Researcher: The target is an EthD family reductase from bacteria: MRGATVDISTQRTEHLMLKVYILSRRRSDLTHEQYMAHWQNVHAPLFSSQPDTKRYVRRYIQSHLTGDRPEGPVLGDVDGIVQLWFDDIDGFHAFANSPSYRNVIQPDEERFTDPAKCEYFFTTEHVIME

The starting minibinder is: SIEEYFEFVEKLVSIVKELQKKIPGISYNELFAIFTQGLGYYVDGEFEEMYEYLDENVDDEDDREIILEMIKEAGADEDFKERFKAFREPQ

Folding the sequences together gives this model.
């Protein structure tokens, strides 16, 4: 009968991971197709194979646009959405300052993204339904 | 040029997709990482390190031989080798 107070109430923030969203936009000299091909086939394996990725990043998901454009909602204009999970903000900073990021991942980002047009959001997930 | 870069990327991706067809038990992402790291050792003349890396990262001897053959073929192509070295360098 111990779990409710320890697992749910006062300790919930210790179990909430940092989720980083990046609204990612391509270089102006690339097509969306070129961006997607590089992101999926080159960036993904480079990112996921790095020692510092394995150390600090708990989950990495690429959200790929489906091309659906229903009437009604306001539709976004990004090329892709990056989702990264870290234990906390210190984990994000350690990763961002790591040799893996600086020497491999960041140079590869510059090959297909426009860093000035990528927007970062630092969030926690609050699951309402599963 | 950016056109030459993406032409090379297409060739690299094609090689890894071919590897995956021959080794369907290892994911594309893992094969990409293994191939590019192994090729890196090869083009730098670090052959003992390459063999050790493959032994540590690929369990199946037949799979190791397939990957090694592809590394040697890619590394023997002087144009591909030079473009791969450039691909590794920061911009």

Where do they meet?

Modeller: Binder I2, Y5, F6 and V13, on helix 1, cover target L30, H38, N41 and R111. On helix 2, binder Y28, N29 and F32 meet a helical stretch of the target carrying N41, V42, P45 and L46. Binder F87, on helix 5, reaches target V42 and R111, and loop residue P90 rests on target P107. Nothing here is measured in a lab; every structure and outcome is a computed prediction. Each round changes the binder and is compared with the template, the best design so far.

Researcher: Is the E3->K + F47->Y variant worse at binding than the template?

Modeller: No, it is predicted to be equivalent, so the template stays. Neither position, on helices 1 and 3, holds a lasting contact with the target before or after.

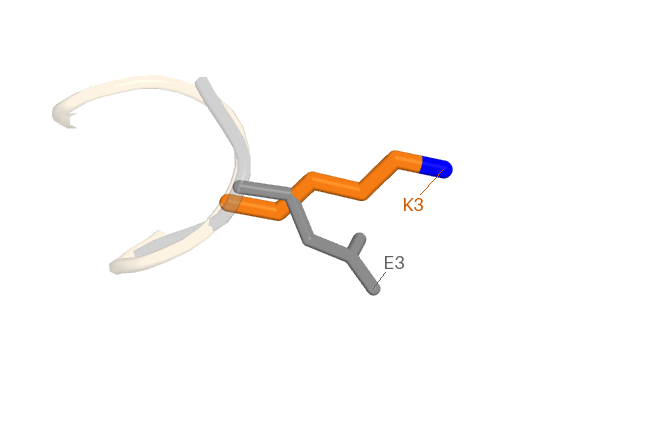
E3->K, with no target residue near enough to draw; close-ups show old side chains in gray, new ones in orange and target residues in blue. These views use one predicted model apiece and draw its polar contacts as dashes; some don't hold up in repeat predictions, and the text doesn't count them.

Researcher: Evaluate Y28->H + N29->Y against the template.

Modeller: It probably underperforms by a wide margin. Binder Y28 packs against target N41 and hydrogen-bonds to its backbone, while N29 lies against target P45. The variant cannot be placed reliably. Histidine may lack the reach, or tyrosine may crowd the site.

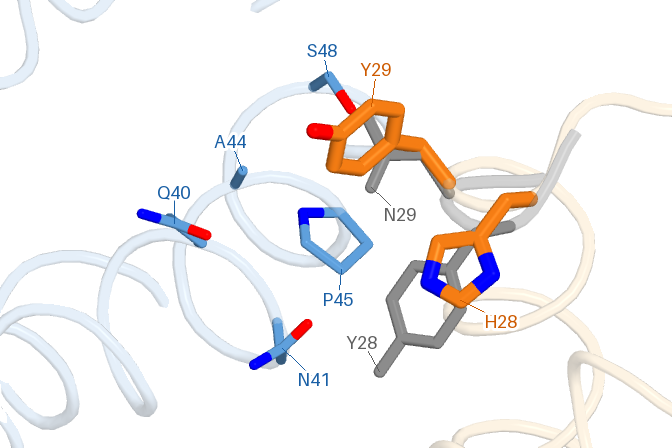
Y28->H + N29->Y beside target Q40, N41, A44, P45 and S48.

Researcher: Is I2->V a tighter or a looser binder?

Modeller: Neither; predicted affinity matches the template, which stays. Isoleucine leans on target L30, while the shorter valine only grazes target R27, D29 and L30. That contact seems to contribute little.

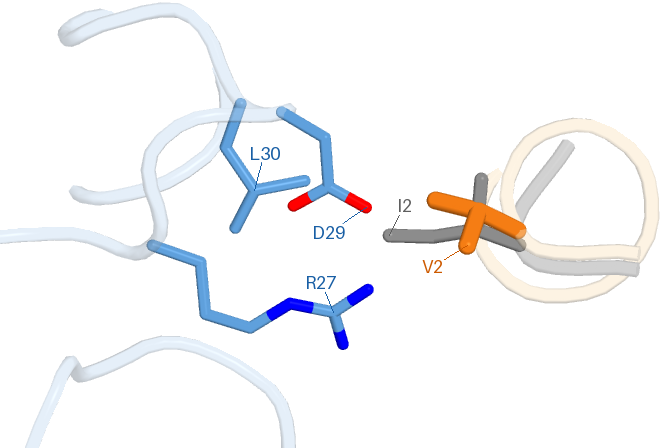
I2->V beside target R27, D29 and L30.

Researcher: Tell me whether F32->Q + F87->M leaves binding better or worse.

Modeller: Much worse, by prediction. Binder F32 covers target V42, P45 and L46. F87 shares V42 and makes a backbone hydrogen bond to target R111. Without the two rings, no dependable arrangement emerges. This nonpolar patch plausibly wants aromatic cover, though either change could be responsible.

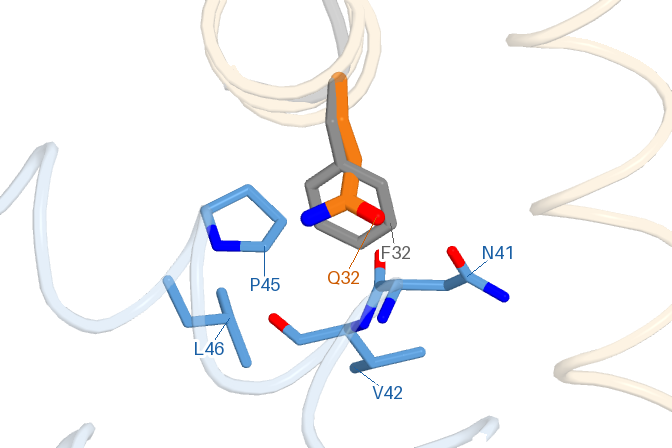
F32->Q, overlaid on the template's pose, with target N41, V42, P45 and L46.

Researcher: Is binding gained or reduced with Y28->E + P90->K?

Modeller: Predicted binding is greatly reduced. Charged side chains replace the ring against target N41 and the proline against target P107, and the binder's position becomes uncertain. Lost packing at either spot could explain it.

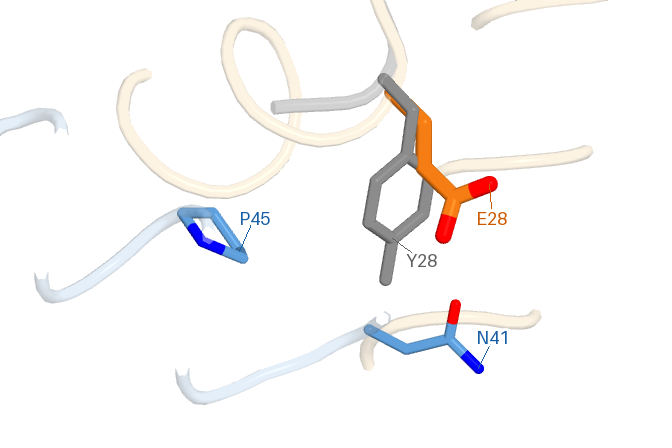
Y28->E, overlaid on the template's pose, with target N41 and P45.

Researcher: Is F32->M + R88->F worse than the template?

Modeller: Yes, it is predicted to be far worse. Methionine keeps only target P45, giving up V42 and L46. Binder position 88, previously unengaged, now packs against target V42 and R111, with a backbone hydrogen bond to the latter. The binder shifts: its Y5 leaves target R111, gains L30 and trades packing on H38 for a hydrogen bond, while its F6 reaches target Q34. The new contacts apparently cannot replace the old fit.

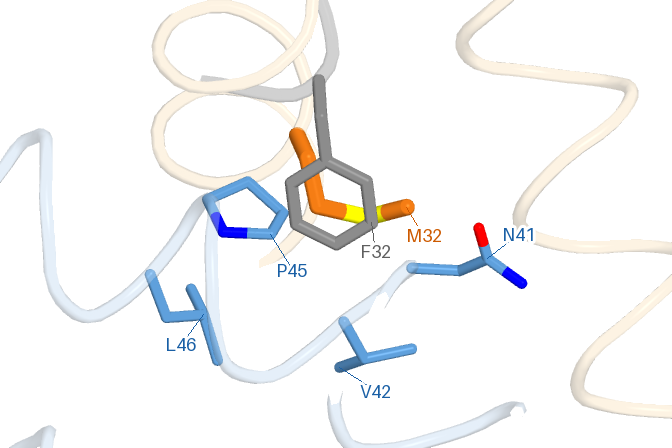
F32->M beside target N41, V42, P45 and L46.

Researcher: How does M70->A compare?

Modeller: It probably matches the template and is not kept. Neither side chain at this helix 4 position engages the target.

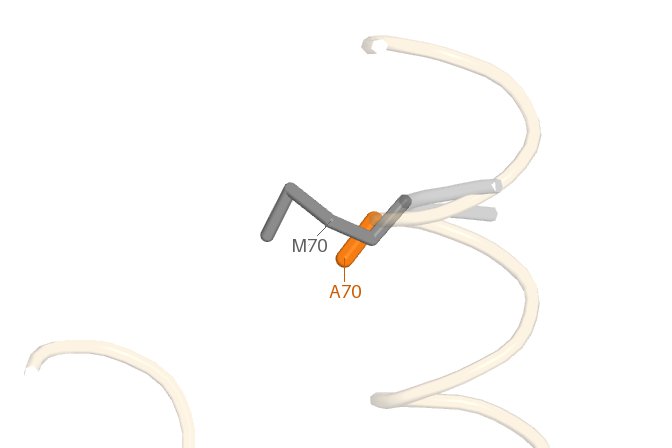
M70->A, with no target residue in range.

Researcher: Is N29->S tighter or looser?

Modeller: Much looser, in the prediction. Serine still touches target P45, binder F6 gains target Q34, and binder R88 adds a backbone hydrogen bond to target R111. These contacts do not explain the drop.

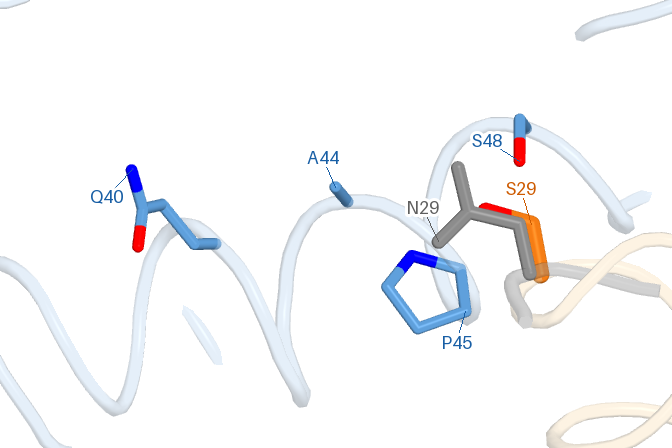
N29->S beside target Q40, A44, P45 and S48.

Researcher: Does V9->I leave binding better or worse?

Modeller: Better, as modelled, and it becomes the template. Valine, on helix 1, only brushes target H38 and V42. Isoleucine packs against V42, and binder F87 now also packs against target R111. The extra carbon probably fills a gap at the edge of the nonpolar patch.

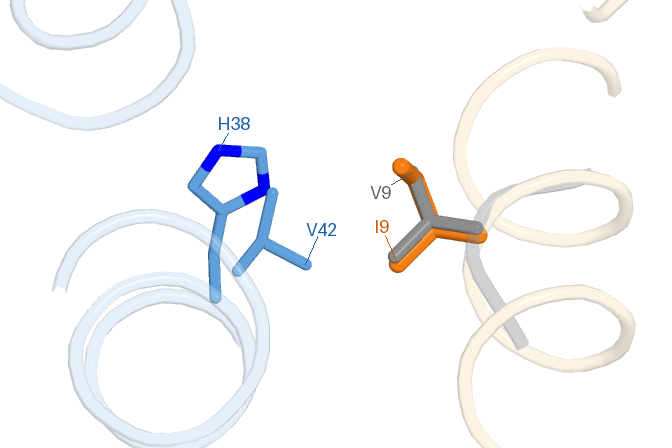
V9->I beside target H38 and V42.

Researcher: Is binding gained or reduced with Y5->F + F6->D + N29->S + F32->H?

Modeller: Sharply reduced, by prediction. Binder Y5 lies against target H38 and R111, F6 against L30, N29 against P45, and F32 across the nonpolar patch. The variant has no trustworthy placement. Aspartate and histidine are poor partners for greasy surfaces, but N29->S was already costly alone, so the blame cannot be divided.

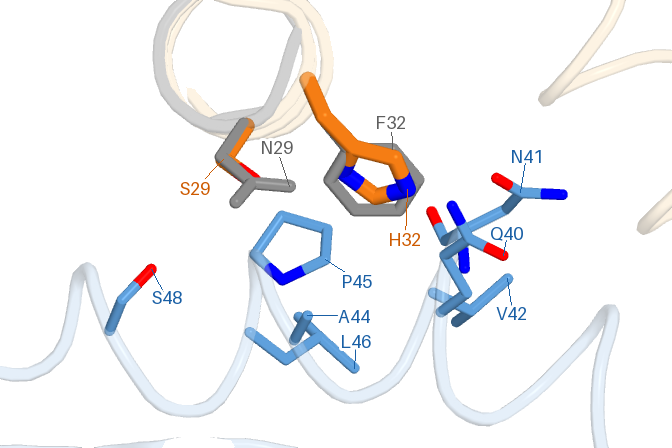
F32->H + N29->S, overlaid on the template's pose, with target residues including V42, P45 and L46.

Researcher: Is Y28->W worse than the template?

Modeller: Yes, the prediction is far worse. Tryptophan keeps both the packing and the hydrogen bond with target N41, but binder F32 loses target L46. The larger ring may disturb how helix 2 sits.

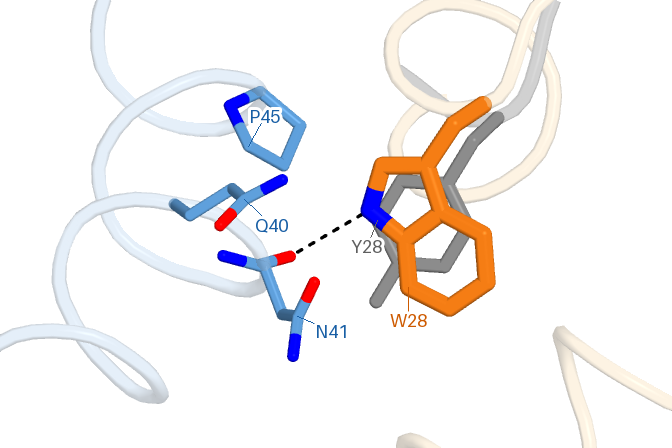
Y28->W beside target Q40, N41 and P45.

Researcher: Evaluate I2->V + F47->Y.

Modeller: It probably outperforms the template, and both changes carry forward. Valine again loosens the contact with target L30, and tyrosine stays clear of the target, so the contacts offer no explanation. Both appeared in neutral rounds before I9 was present, and neither can take the credit alone.

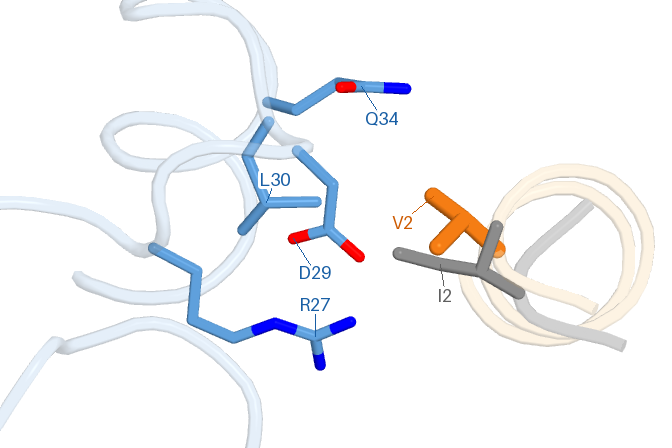
I2->V beside target R27, D29, L30 and Q34.

Researcher: Is P90->Q tighter or looser?

Modeller: Looser, as computed. In this template the proline just skims target N103, and glutamine skims target P107 and R111 instead. With such faint contacts, losing proline's stiffening of the loop is a possible cause.

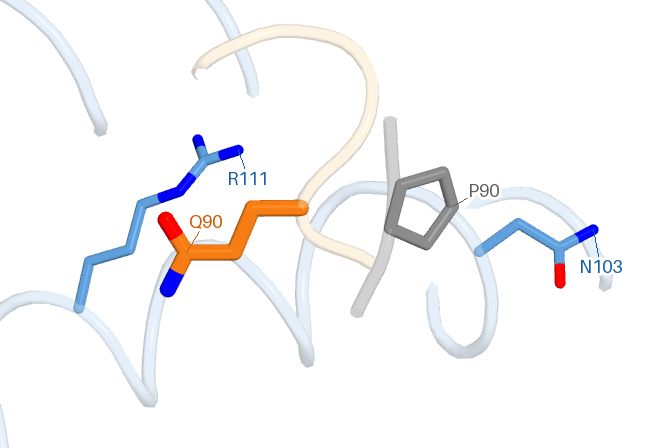
P90->Q beside target N103 and R111.

Researcher: Tell me whether N29->D + F87->L binds better or worse.

Modeller: Far worse, the model predicts. Aspartate still meets target P45, though it brings a charge to a nonpolar ring. Leucine keeps the backbone hydrogen bond to target R111 but loses the packing on V42 and R111. Both changes could contribute.

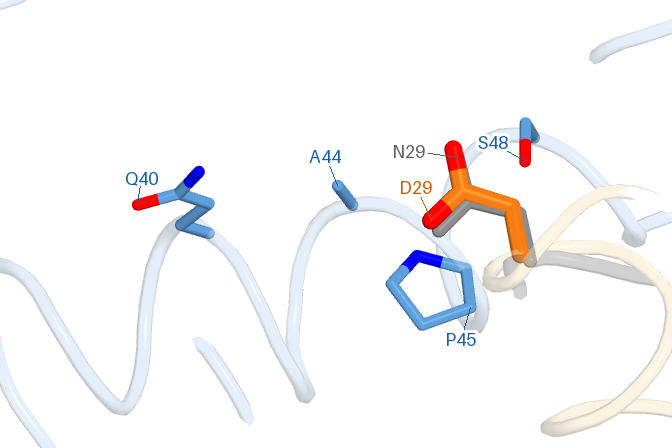
Binder N29->D beside target Q40, A44, P45 and S48.

Researcher: Is binding gained or reduced with S14->K + L31->A + V43->E + D44->N?

Modeller: Gained, by prediction, and all four enter the template. None of these positions on helices 1 and 2 has a stable target contact before or after, although binder V2 now settles against target L30. Any benefit is presumably indirect and belongs to the set.

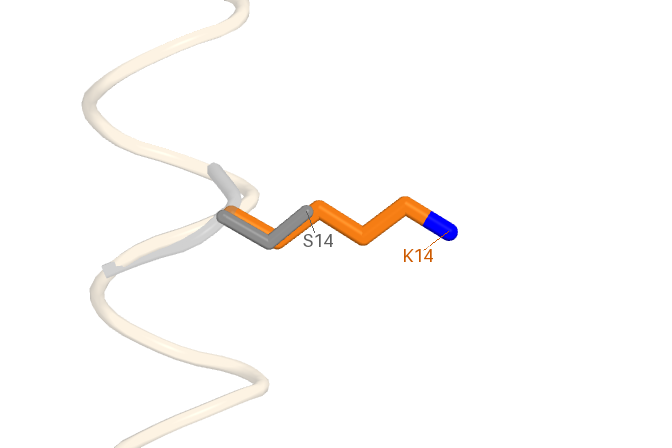
S14->K, with no target residue close enough to show.

Researcher: Is F87->E worse than the template?

Modeller: Yes, it is expected to be much worse. Glutamate forms a salt bridge with target R111, but the packing on V42 and R111 and the backbone hydrogen bond all go. Binder F32 also loses target L46, and P90 loses target P107, which it touches in this template. A charge pair seems a poor substitute for a ring that supports the surrounding fit.

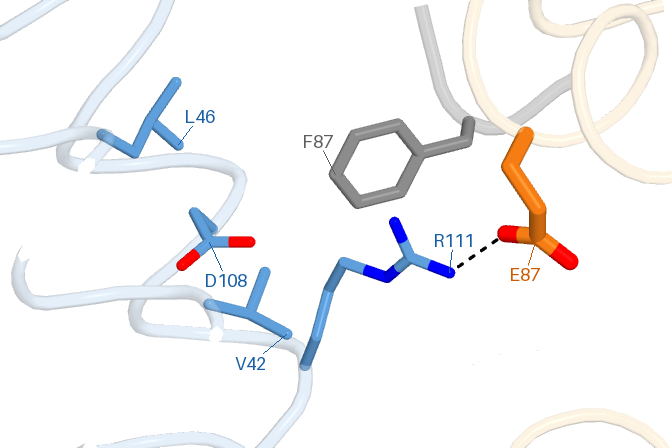
F87->E beside target V42, L46, D108 and R111.

Researcher: Evaluate Y5->L + F32->V.

Modeller: It probably falls far below the template. The rings covering target H38 and R111, and V42, P45 and L46, give way to smaller side chains, and no convincing complex is predicted. Being hydrophobic may not suffice without the size and flat shape.

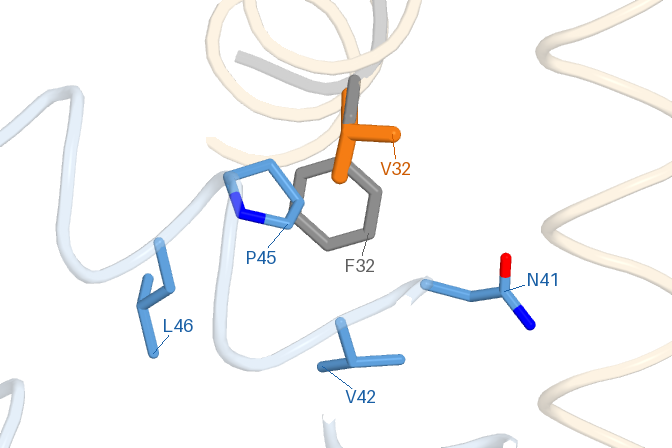
F32->V, overlaid on the template's pose, with target N41, V42, P45 and L46.

Researcher: Which design is best overall?

Modeller: The one carrying I2->V + V9->I + S14->K + L31->A + V43->E + D44->N + F47->Y. It is predicted to bind far better than the start, with a confidently modelled interface: SVEEYFEFIEKLVKIVKELQKKIPGISYNEAFAIFTQGLGYYENGEYEEMYEYLDENVDDEDDREIILEMIKEAGADEDFKERFKAFREPQ

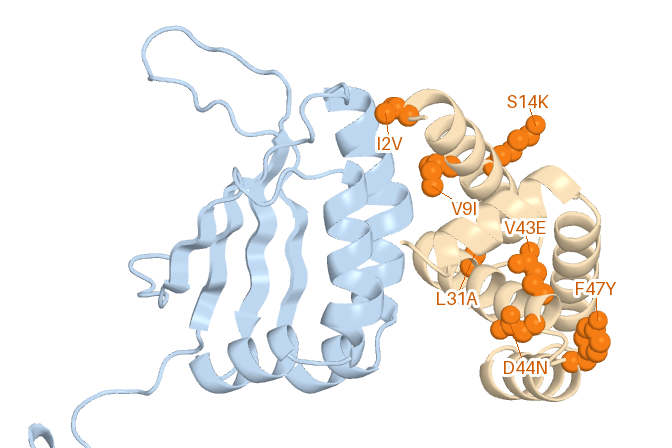
The final complex, with the target in pale blue, the binder in pale orange and side chains that differ from the start as orange spheres.

Researcher: What does this target want from a binder?

Modeller: The predictions favor close nonpolar cover of target V42, P45 and L46, supplied by binder F32, F87 and I9. Every variant lacking F32 fares much worse, although it never changes alone. They also favor binder Y28 against target N41, N29 against target P45, and P90 in the loop near target P107.

On helix 1, the best design keeps aromatic Y5 and F6 over target H38, R111 and L30, and V13 against target N41. Binder position 2 tolerates valine or isoleucine.

The predictions argue against enlarging binder Y28 to tryptophan, shortening N29 to serine, replacing P90 with glutamine, or trading the F87 ring for a salt bridge. Positions away from the target are more forgiving and can help in combination.